# Substitutions in an antibody Fv against a Bacillota SCP domain-containing protein

Target, an SCP domain-containing protein from Bacillota: MAELVNAERLAAGLQPLRLDPGLSRVARLKSRDFVTGGYFGHESPTYGSPFEMMKQFGFTYRMAGENIALGHRTPEQVHEAWMNSPGHRSNILNPDFDTIGVGYYEYGWTQMFIQSR

Starting Fv, with heavy (HC) and light (LC) chains each numbered sequentially: VH: DVQLQESGPSLVKPSQTLSLTCSVTGDSISSDDWSWIRKFPGNRLEYMGYVLITGKPIYNPSLKSRISITRDTSKNQYYLDLNSVTTEDTATYYCANRDLDYWGQGTLVTVSA VL: DIVLTQSPATLSVTPGNSVSLSCRASQSVLGVLHWYQQKSHESPRLLIKAADTLESGIPSRFSGSGSGTDFTLSINSVETEDFGMYFCQQRRSRLSTFGGGTKLEIK

Predicted starting complex, target first:
Amino acid sequence: MAELVNAERLAAGLQPLRLDPGLSRVARLKSRDFVTGGYFGHESPTYGSPFEMMKQFGFTYRMAGENIALGHRTPEQVHEAWMNSPGHRSNILNPDFDTIGVGYYEYGWTQMFIQSR
Amino acid sequence: DVQLQESGPSLVKPSQTLSLTCSVTGDSISSDDWSWIRKFPGNRLEYMGYVLITGKPIYNPSLKSRISITRDTSKNQYYLDLNSVTTEDTATYYCANRDLDYWGQGTLVTVSA
Amino acid sequence: DIVLTQSPATLSVTPGNSVSLSCRASQSVLGVLHWYQQKSHESPRLLIKAADTLESGIPSRFSGSGSGTDFTLSINSVETEDFGMYFCQQRRSRLSTFGGGTKLEIK
Repeated sequence: MAELVNAERLAAGLQPLRLDPGLSRVARLKSRDFVTGGYFGHESPTYGSPFEMMKQFGFTYRMAGENIALGHRTPEQVHEAWMNSPGHRSNILNPDFDTIGVGYYEYGWTQMFIQSR
Repeated sequence: DVQLQESGPSLVKPSQTLSLTCSVTGDSISSDDWSWIRKFPGNRLEYMGYVLITGKPIYNPSLKSRISITRDTSKNQYYLDLNSVTTEDTATYYCANRDLDYWGQGTLVTVSA
Repeated sequence: DIVLTQSPATLSVTPGNSVSLSCRASQSVLGVLHWYQQKSHESPRLLIKAADTLESGIPSRFSGSGSGTDFTLSINSVETEDFGMYFCQQRRSRLSTFGGGTKLEIK
């Protein structure tokens, strides 16, 4: 997934995002939360907003963003769907983000983006 | 390589509190969610609850105020307390991670006068 | 609560034959359904996750299918080590539930 994102960014003349293992663990927790919680949305009944969740797990940032999807079976399918969605694409191609975390849990997909500096 | 081991009494009297410990090795309990499951004599499995990575518990509503799941990250252990037990609480009790990839061996707890 | 109904309760089979075990949910769980095997005196063992994904180390004679409310575990050419209890589990609610189980026994 991160490779697909960085391929799009390089094609657009942007710097690649750094894949952060810690942020990816948070993204997986988000995917598990909405899959097992029977909901689909950025606001978690357990962790709050994506911004609150990232802070709860020790991340500081100037900006943050989140893309979520439910029901896709492959990273290629979900990436194509996000690139065909202007709001999701705008996160993937945001020149101000420098870091990405990626997470999957049983049909649930999460990308978390931060500007760390 | 994660391993889980249940410990506690095998016999508890009605109306008392059943207390079990799960000792975890090979991973920190602060890194995941951790569960208690029981199997009744008729082979029915019940998910009793789990403690989240944040320390917050989620309980089976059928157990309501009788159940408490807590943890001690310094000992790498988490605990089950079940209050006011009856003979219907006789079961094999398992600890496991949230995803149920790793299970303890199980401990039979009998509730009998 | 999401109720899972497994059928049949007991299935007798001669080794080498194929079987299918059913799990029906009271409401849609999408594909978030797991299958476990439990042999006598052992802890449950995860076989299939997410309806159809075979867990690492599980023989390819096991397979899962279904979505929504109707799910099937299939065992192609049953071996003697396959006898025991089989449980389905849904994980679409904050507290997951298990089916009542199917006992697979030698005919």

Nothing was measured experimentally; all structures and effects on binding were computed predictions.

## Tryptophan in place of HC Ile53

Introducing tryptophan at this CDR-H2 position was predicted to lower binding. Isoleucine had rested against target Leu29 and Phe57. The larger ring kept Phe57 and hydrogen-bonded to target Tyr47, but left Leu29, while HC Thr54 lost its Tyr47 contact. The compact side chain probably fitted better.

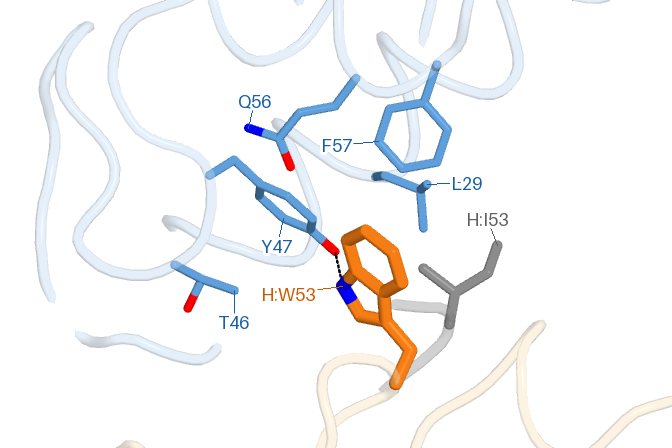
Tryptophan (orange) in place of HC Ile53 (gray), with target Leu29, Tyr47 and Phe57 (blue). These views use one predicted model apiece and draw its polar contacts as dashes; some don't hold up in repeat predictions, and the text doesn't count them.

## Glutamate in place of HC Asp33

The computed outcome for HC Glu33, compared with the running best, was a wash. Both acids formed a salt bridge from CDR-H1 to target Arg32, suggesting that the extra length was tolerated. The starting design was retained.

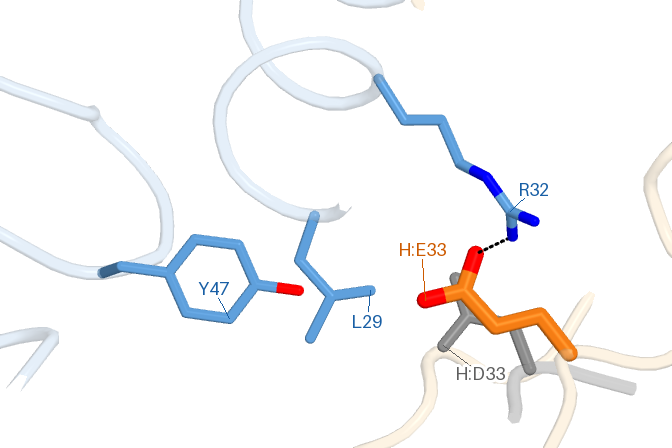
Glutamate in place of HC Asp33, with target Leu29, Arg32 and Tyr47.

## Leucine in place of both HC Asp32 and LC Ala50

The two leucines were predicted to weaken binding. LC Leu50 kept alanine's contact with target Glu106 and added Tyr107, but HC Leu32 gave up a salt bridge to target Arg32. The lost charge pair may have outweighed the added packing, although neither substitution was tried alone.

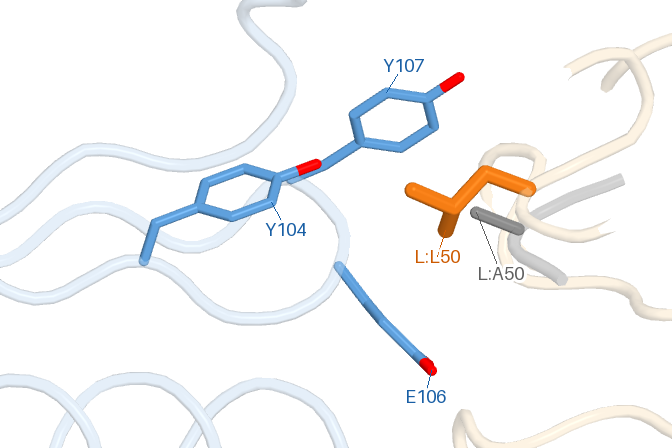
Leucine in place of LC Ala50, with target Tyr104, Glu106 and Tyr107.

## Isoleucine in place of LC Val29

The LC Ile29 mutant looked like an improvement in predicted binding and became the running best. Neither residue at this CDR-L1 position made a steady target contact, so the contacts did not explain the gain.

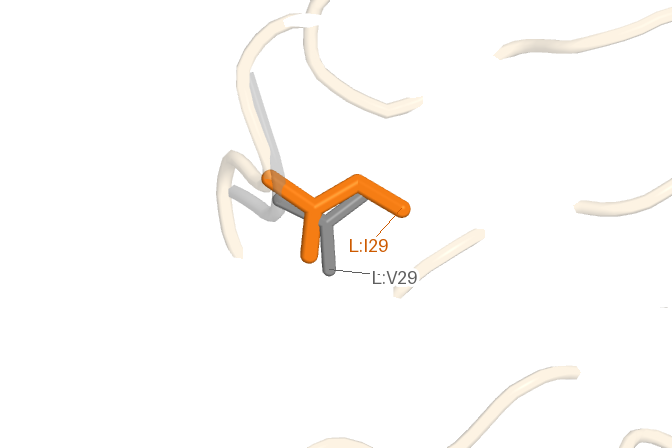
Isoleucine in place of LC Val29, with no target residue near enough to draw.

## Glutamate in place of HC Arg98, arginine in place of LC Ser93

The variant with HC Glu98 and LC Arg93 showed essentially unchanged modelled binding and was not kept. Glutamate removed a positive charge beside target Arg32 but lost the hydrogen bond to target Thr36. LC Arg93 also lost serine's backbone hydrogen bond to Thr36. Benefits and costs may have cancelled.

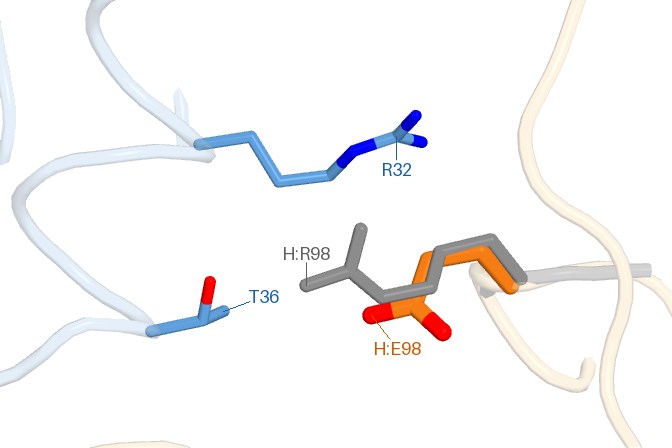
Glutamate in place of HC Arg98, with target Arg32 and Thr36.

## Tyrosine in place of HC Asp33, isoleucine in place of HC Leu52

The combination of HC Tyr33 and Ile52 was predicted to be strongly affinity-lowering. Isoleucine preserved leucine's contact with target Thr46. Tyrosine lay against target Arg32 and hydrogen-bonded to target Tyr47, but could not reproduce aspartate's salt bridge, the likeliest though unisolated cause.

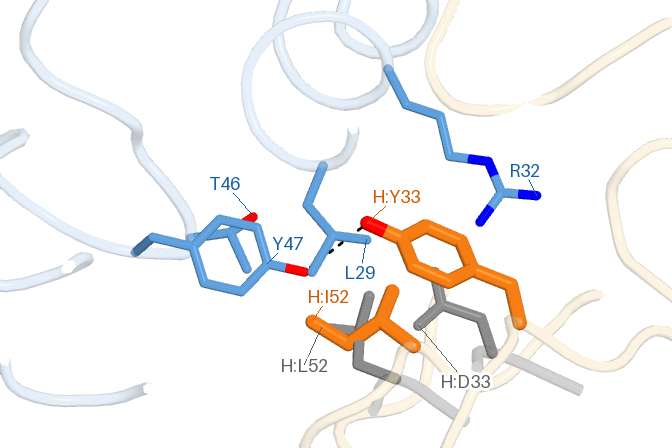
Tyrosine and isoleucine in place of HC Asp33 and Leu52, with target Arg32, Thr46 and Tyr47.

## Serine in place of HC Thr54

Introducing serine here was predicted to lower binding. Lacking threonine's methyl group, it no longer touched target Tyr47 steadily. That contact had also vanished without penalty in the HC Glu33 variant, so it offered only a partial explanation.

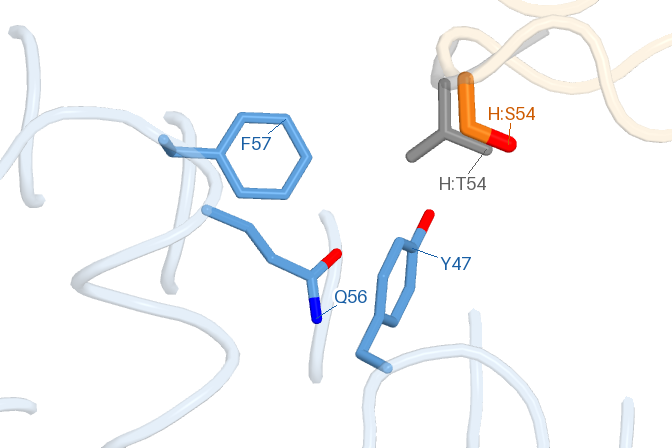
Serine in place of HC Thr54, with target Tyr47, Gln56 and Phe57.

## Alanine in place of HC Asp99, threonine in place of LC Leu33

Against the running best, the computed outcome for HC Ala99 with LC Thr33 was a large loss. Alanine abolished the CDR-H3 salt bridges to target Arg28 and Arg32, whereas threonine lost only a glancing contact with target Glu106. The missing acid probably mattered more.

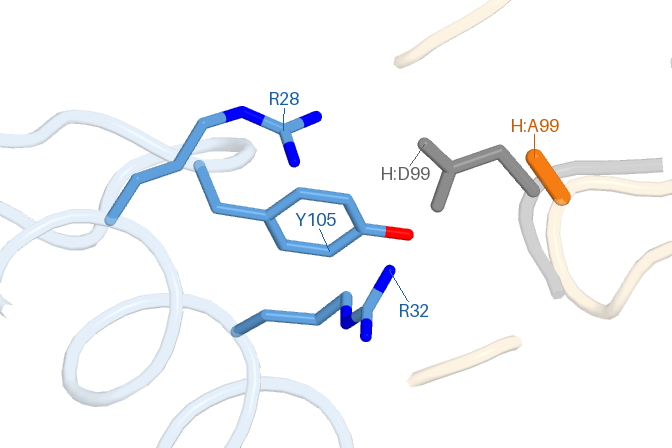
Alanine in place of HC Asp99, with target Arg28, Arg32 and Tyr105.

## Arginine in place of HC Asp99

In this step, HC Arg99 was predicted to weaken binding greatly. The complex could not be modelled reliably, leaving the new contacts unknown. Repulsion was plausible, since a positive side chain replaced the acid that had paired with target Arg28 and Arg32.

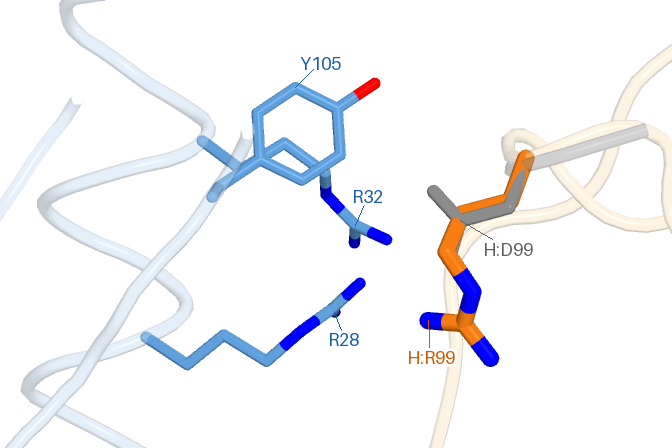
Arginine in place of HC Asp99, overlaid on the earlier pose, with target Arg28, Arg32 and Tyr105.

## Glutamine in place of LC Arg92

The LC Gln92 mutant looked like a major setback in predicted binding and gave no trustworthy bound structure. From CDR-L3, arginine had hydrogen-bonded to the backbone of target Phe34 and Val35 and lain against Gly38. Shorter, neutral glutamine presumably could not supply the same reach and hydrogen-bond donors.

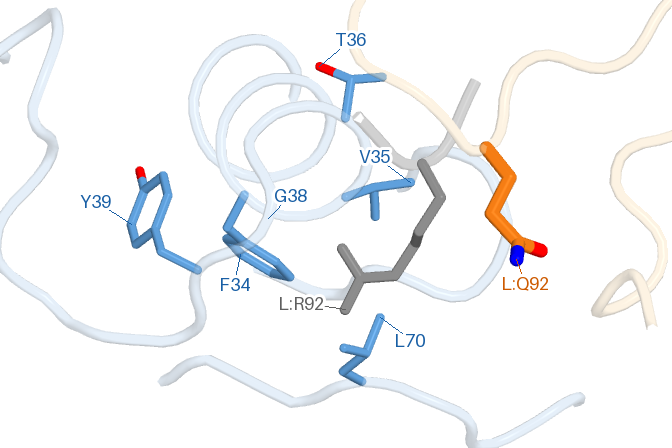
Glutamine in place of LC Arg92, with target Phe34, Val35 and Gly38.

## Phenylalanine in place of HC Arg98, histidine in place of LC Gly31

The variant with HC Phe98 and LC His31 showed better predicted binding and became the running best. Phenylalanine gave up a hydrogen bond to target Thr36 but packed against it and Arg32 without a like charge. Histidine settled against target Tyr107, which glycine had only grazed, and LC Ala50 and Asp52 also gained Tyr107 contacts. Either substitution, or both, could have been responsible.

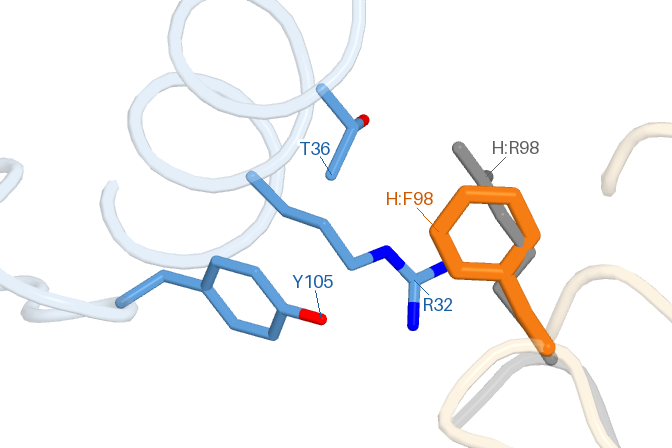
Phenylalanine in place of HC Arg98, with target Arg32, Thr36 and Tyr105.

## Alanine in place of HC Asp99, glutamate in place of LC Asp52

The pairing of HC Ala99 and LC Glu52 was computed to be affinity-lowering. Glutamate preserved the salt bridge to target Arg73 and the hydrogen bond to Tyr107. Alanine lost its links to target Arg28, Arg32 and Tyr105, again implicating the removal of HC Asp99.

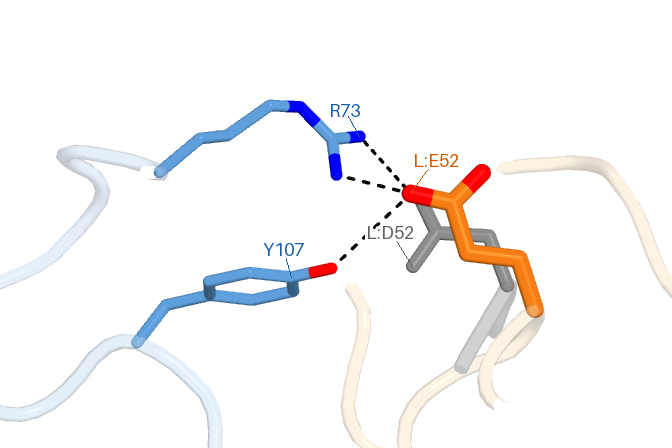
Glutamate in place of LC Asp52, with target Arg73 and Tyr107.

## Glycine in place of both HC Asp33 and LC Ala50

Introducing the two glycines was predicted to lower binding. HC Gly33 lost the salt bridge to target Arg32, and LC Gly50 only skimmed target Glu106 and Tyr107, where alanine had packed. Either loss, or greater loop flexibility, might have contributed.

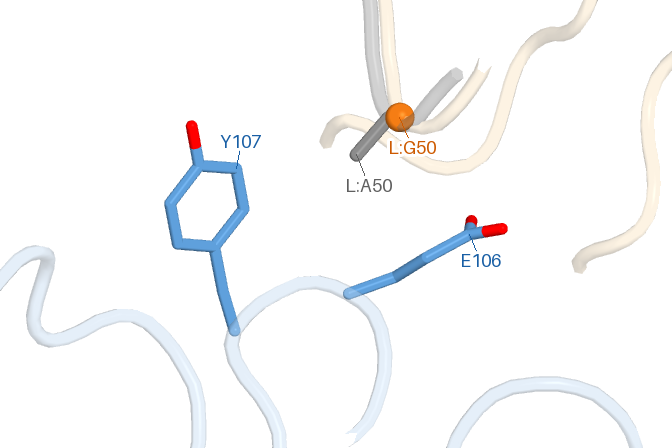
Glycine in place of LC Ala50, with target Glu106 and Tyr107.

## Phenylalanine in place of LC Leu30, tyrosine in place of LC His31

The modelled outcome for LC Phe30 with Tyr31 was a wash, and the running best stood. Phenylalanine firmed up a marginal contact with target Leu70, and tyrosine added hydrogen bonds to the backbone of target Glu106 and Tyr107. LC Arg94 lost a backbone hydrogen bond to target Thr36, but the contacts did not clearly explain the absent gain.

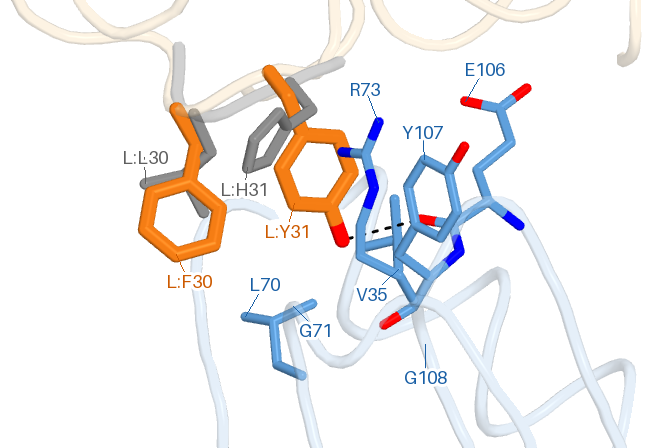
Phenylalanine and tyrosine in place of LC Leu30 and His31, with target Leu70, Glu106 and Tyr107.

## Glutamate in place of LC Val32, tryptophan in place of LC Arg91

Together, LC Glu32 and Trp91 were predicted to weaken binding sharply. Tryptophan sat more closely against target Thr36 than arginine had. Glutamate kept valine's contact with target Val35 but brought negative charge beside target Glu106, which lost its hydrogen bond and packing with LC His34. Repulsion was a likely contributor, though tryptophan's bulk could not be excluded.

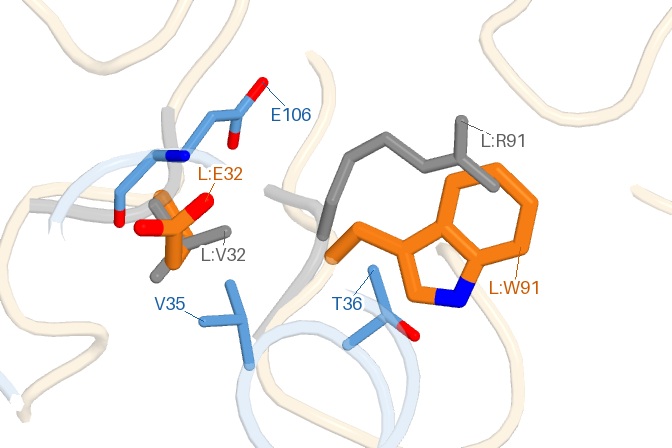
Glutamate and tryptophan in place of LC Val32 and Arg91, with target Val35, Thr36 and Glu106.

## Phenylalanine in place of LC His31, isoleucine in place of LC Thr53

The mutant with LC Phe31 and Ile53 looked like an improvement in computed binding and became the running best. Phenylalanine extended histidine's contact with target Tyr107 to Leu70 and Gly71. Isoleucine, in CDR-L2, traded a hydrogen bond to Tyr107 for packing, and LC Lys49 reached target Glu106. This patch appeared to suit nonpolar side chains, although the two contributions were not separated.

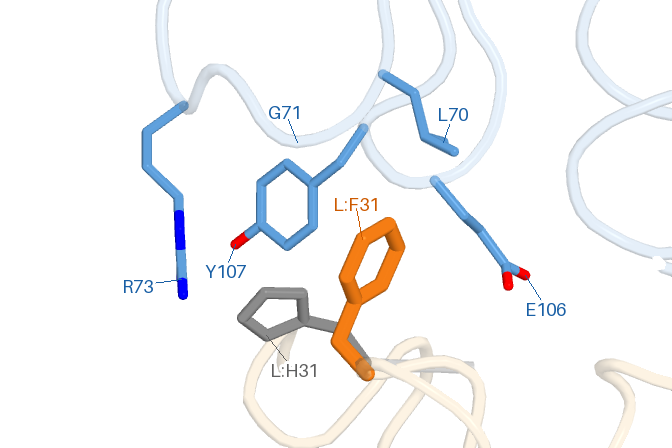
Phenylalanine in place of LC His31, with target Leu70, Gly71 and Tyr107.

## Asparagine in place of HC Thr54

The HC Asn54 variant was predicted to be roughly affinity-preserving and was not kept. Threonine by now only brushed target Tyr47 and Gln56, and asparagine made no lasting contact, so there was probably little to lose.

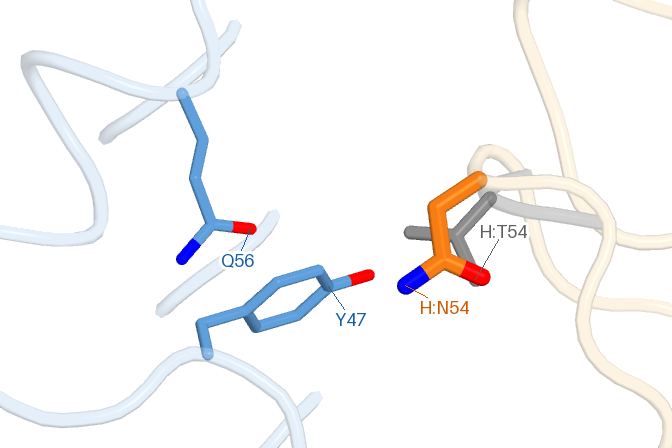
Asparagine in place of HC Thr54, with target Tyr47 and Gln56.

## The final design and the target's preferences

The overall best design was: VH: DVQLQESGPSLVKPSQTLSLTCSVTGDSISSDDWSWIRKFPGNRLEYMGYVLITGKPIYNPSLKSRISITRDTSKNQYYLDLNSVTTEDTATYYCANFDLDYWGQGTLVTVSA VL: DIVLTQSPATLSVTPGNSVSLSCRASQSILFVLHWYQQKSHESPRLLIKAADILESGIPSRFSGSGSGTDFTLSINSVETEDFGMYFCQQRRSRLSTFGGGTKLEIK

It carried phenylalanine in place of HC Arg98 and LC Gly31, and isoleucine in place of LC Val29 and LC Thr53. It was predicted to bind far better than the start, with a confidently modelled interface.

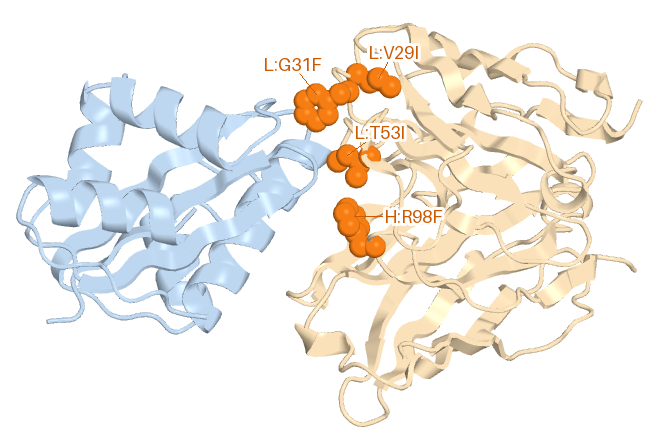
The final complex, with the target pale blue, the binder pale orange and substituted side chains as orange spheres.

The predictions favored acids at HC positions 32, 33 and 99, facing target Arg32 and, for position 99, Arg28. They also favored LC Arg92 against the target backbone at Phe34 and Val35. Either acid served at HC position 33, and LC Asp52 paired with target Arg73. Around these anchors, paired substitutions supported nonpolar packing: HC Phe98 against target Arg32 and Thr36, and LC Phe31 and LC Ile53 around target Tyr107. LC Ile29 helped without steady target contact.

The predictions argued against removing the HC acids, reversing the charge of HC Asp99, replacing LC Arg92 with glutamine, or placing tryptophan at HC position 53 or serine at HC position 54. Less certainly, they also disfavored an acid beside target Glu106.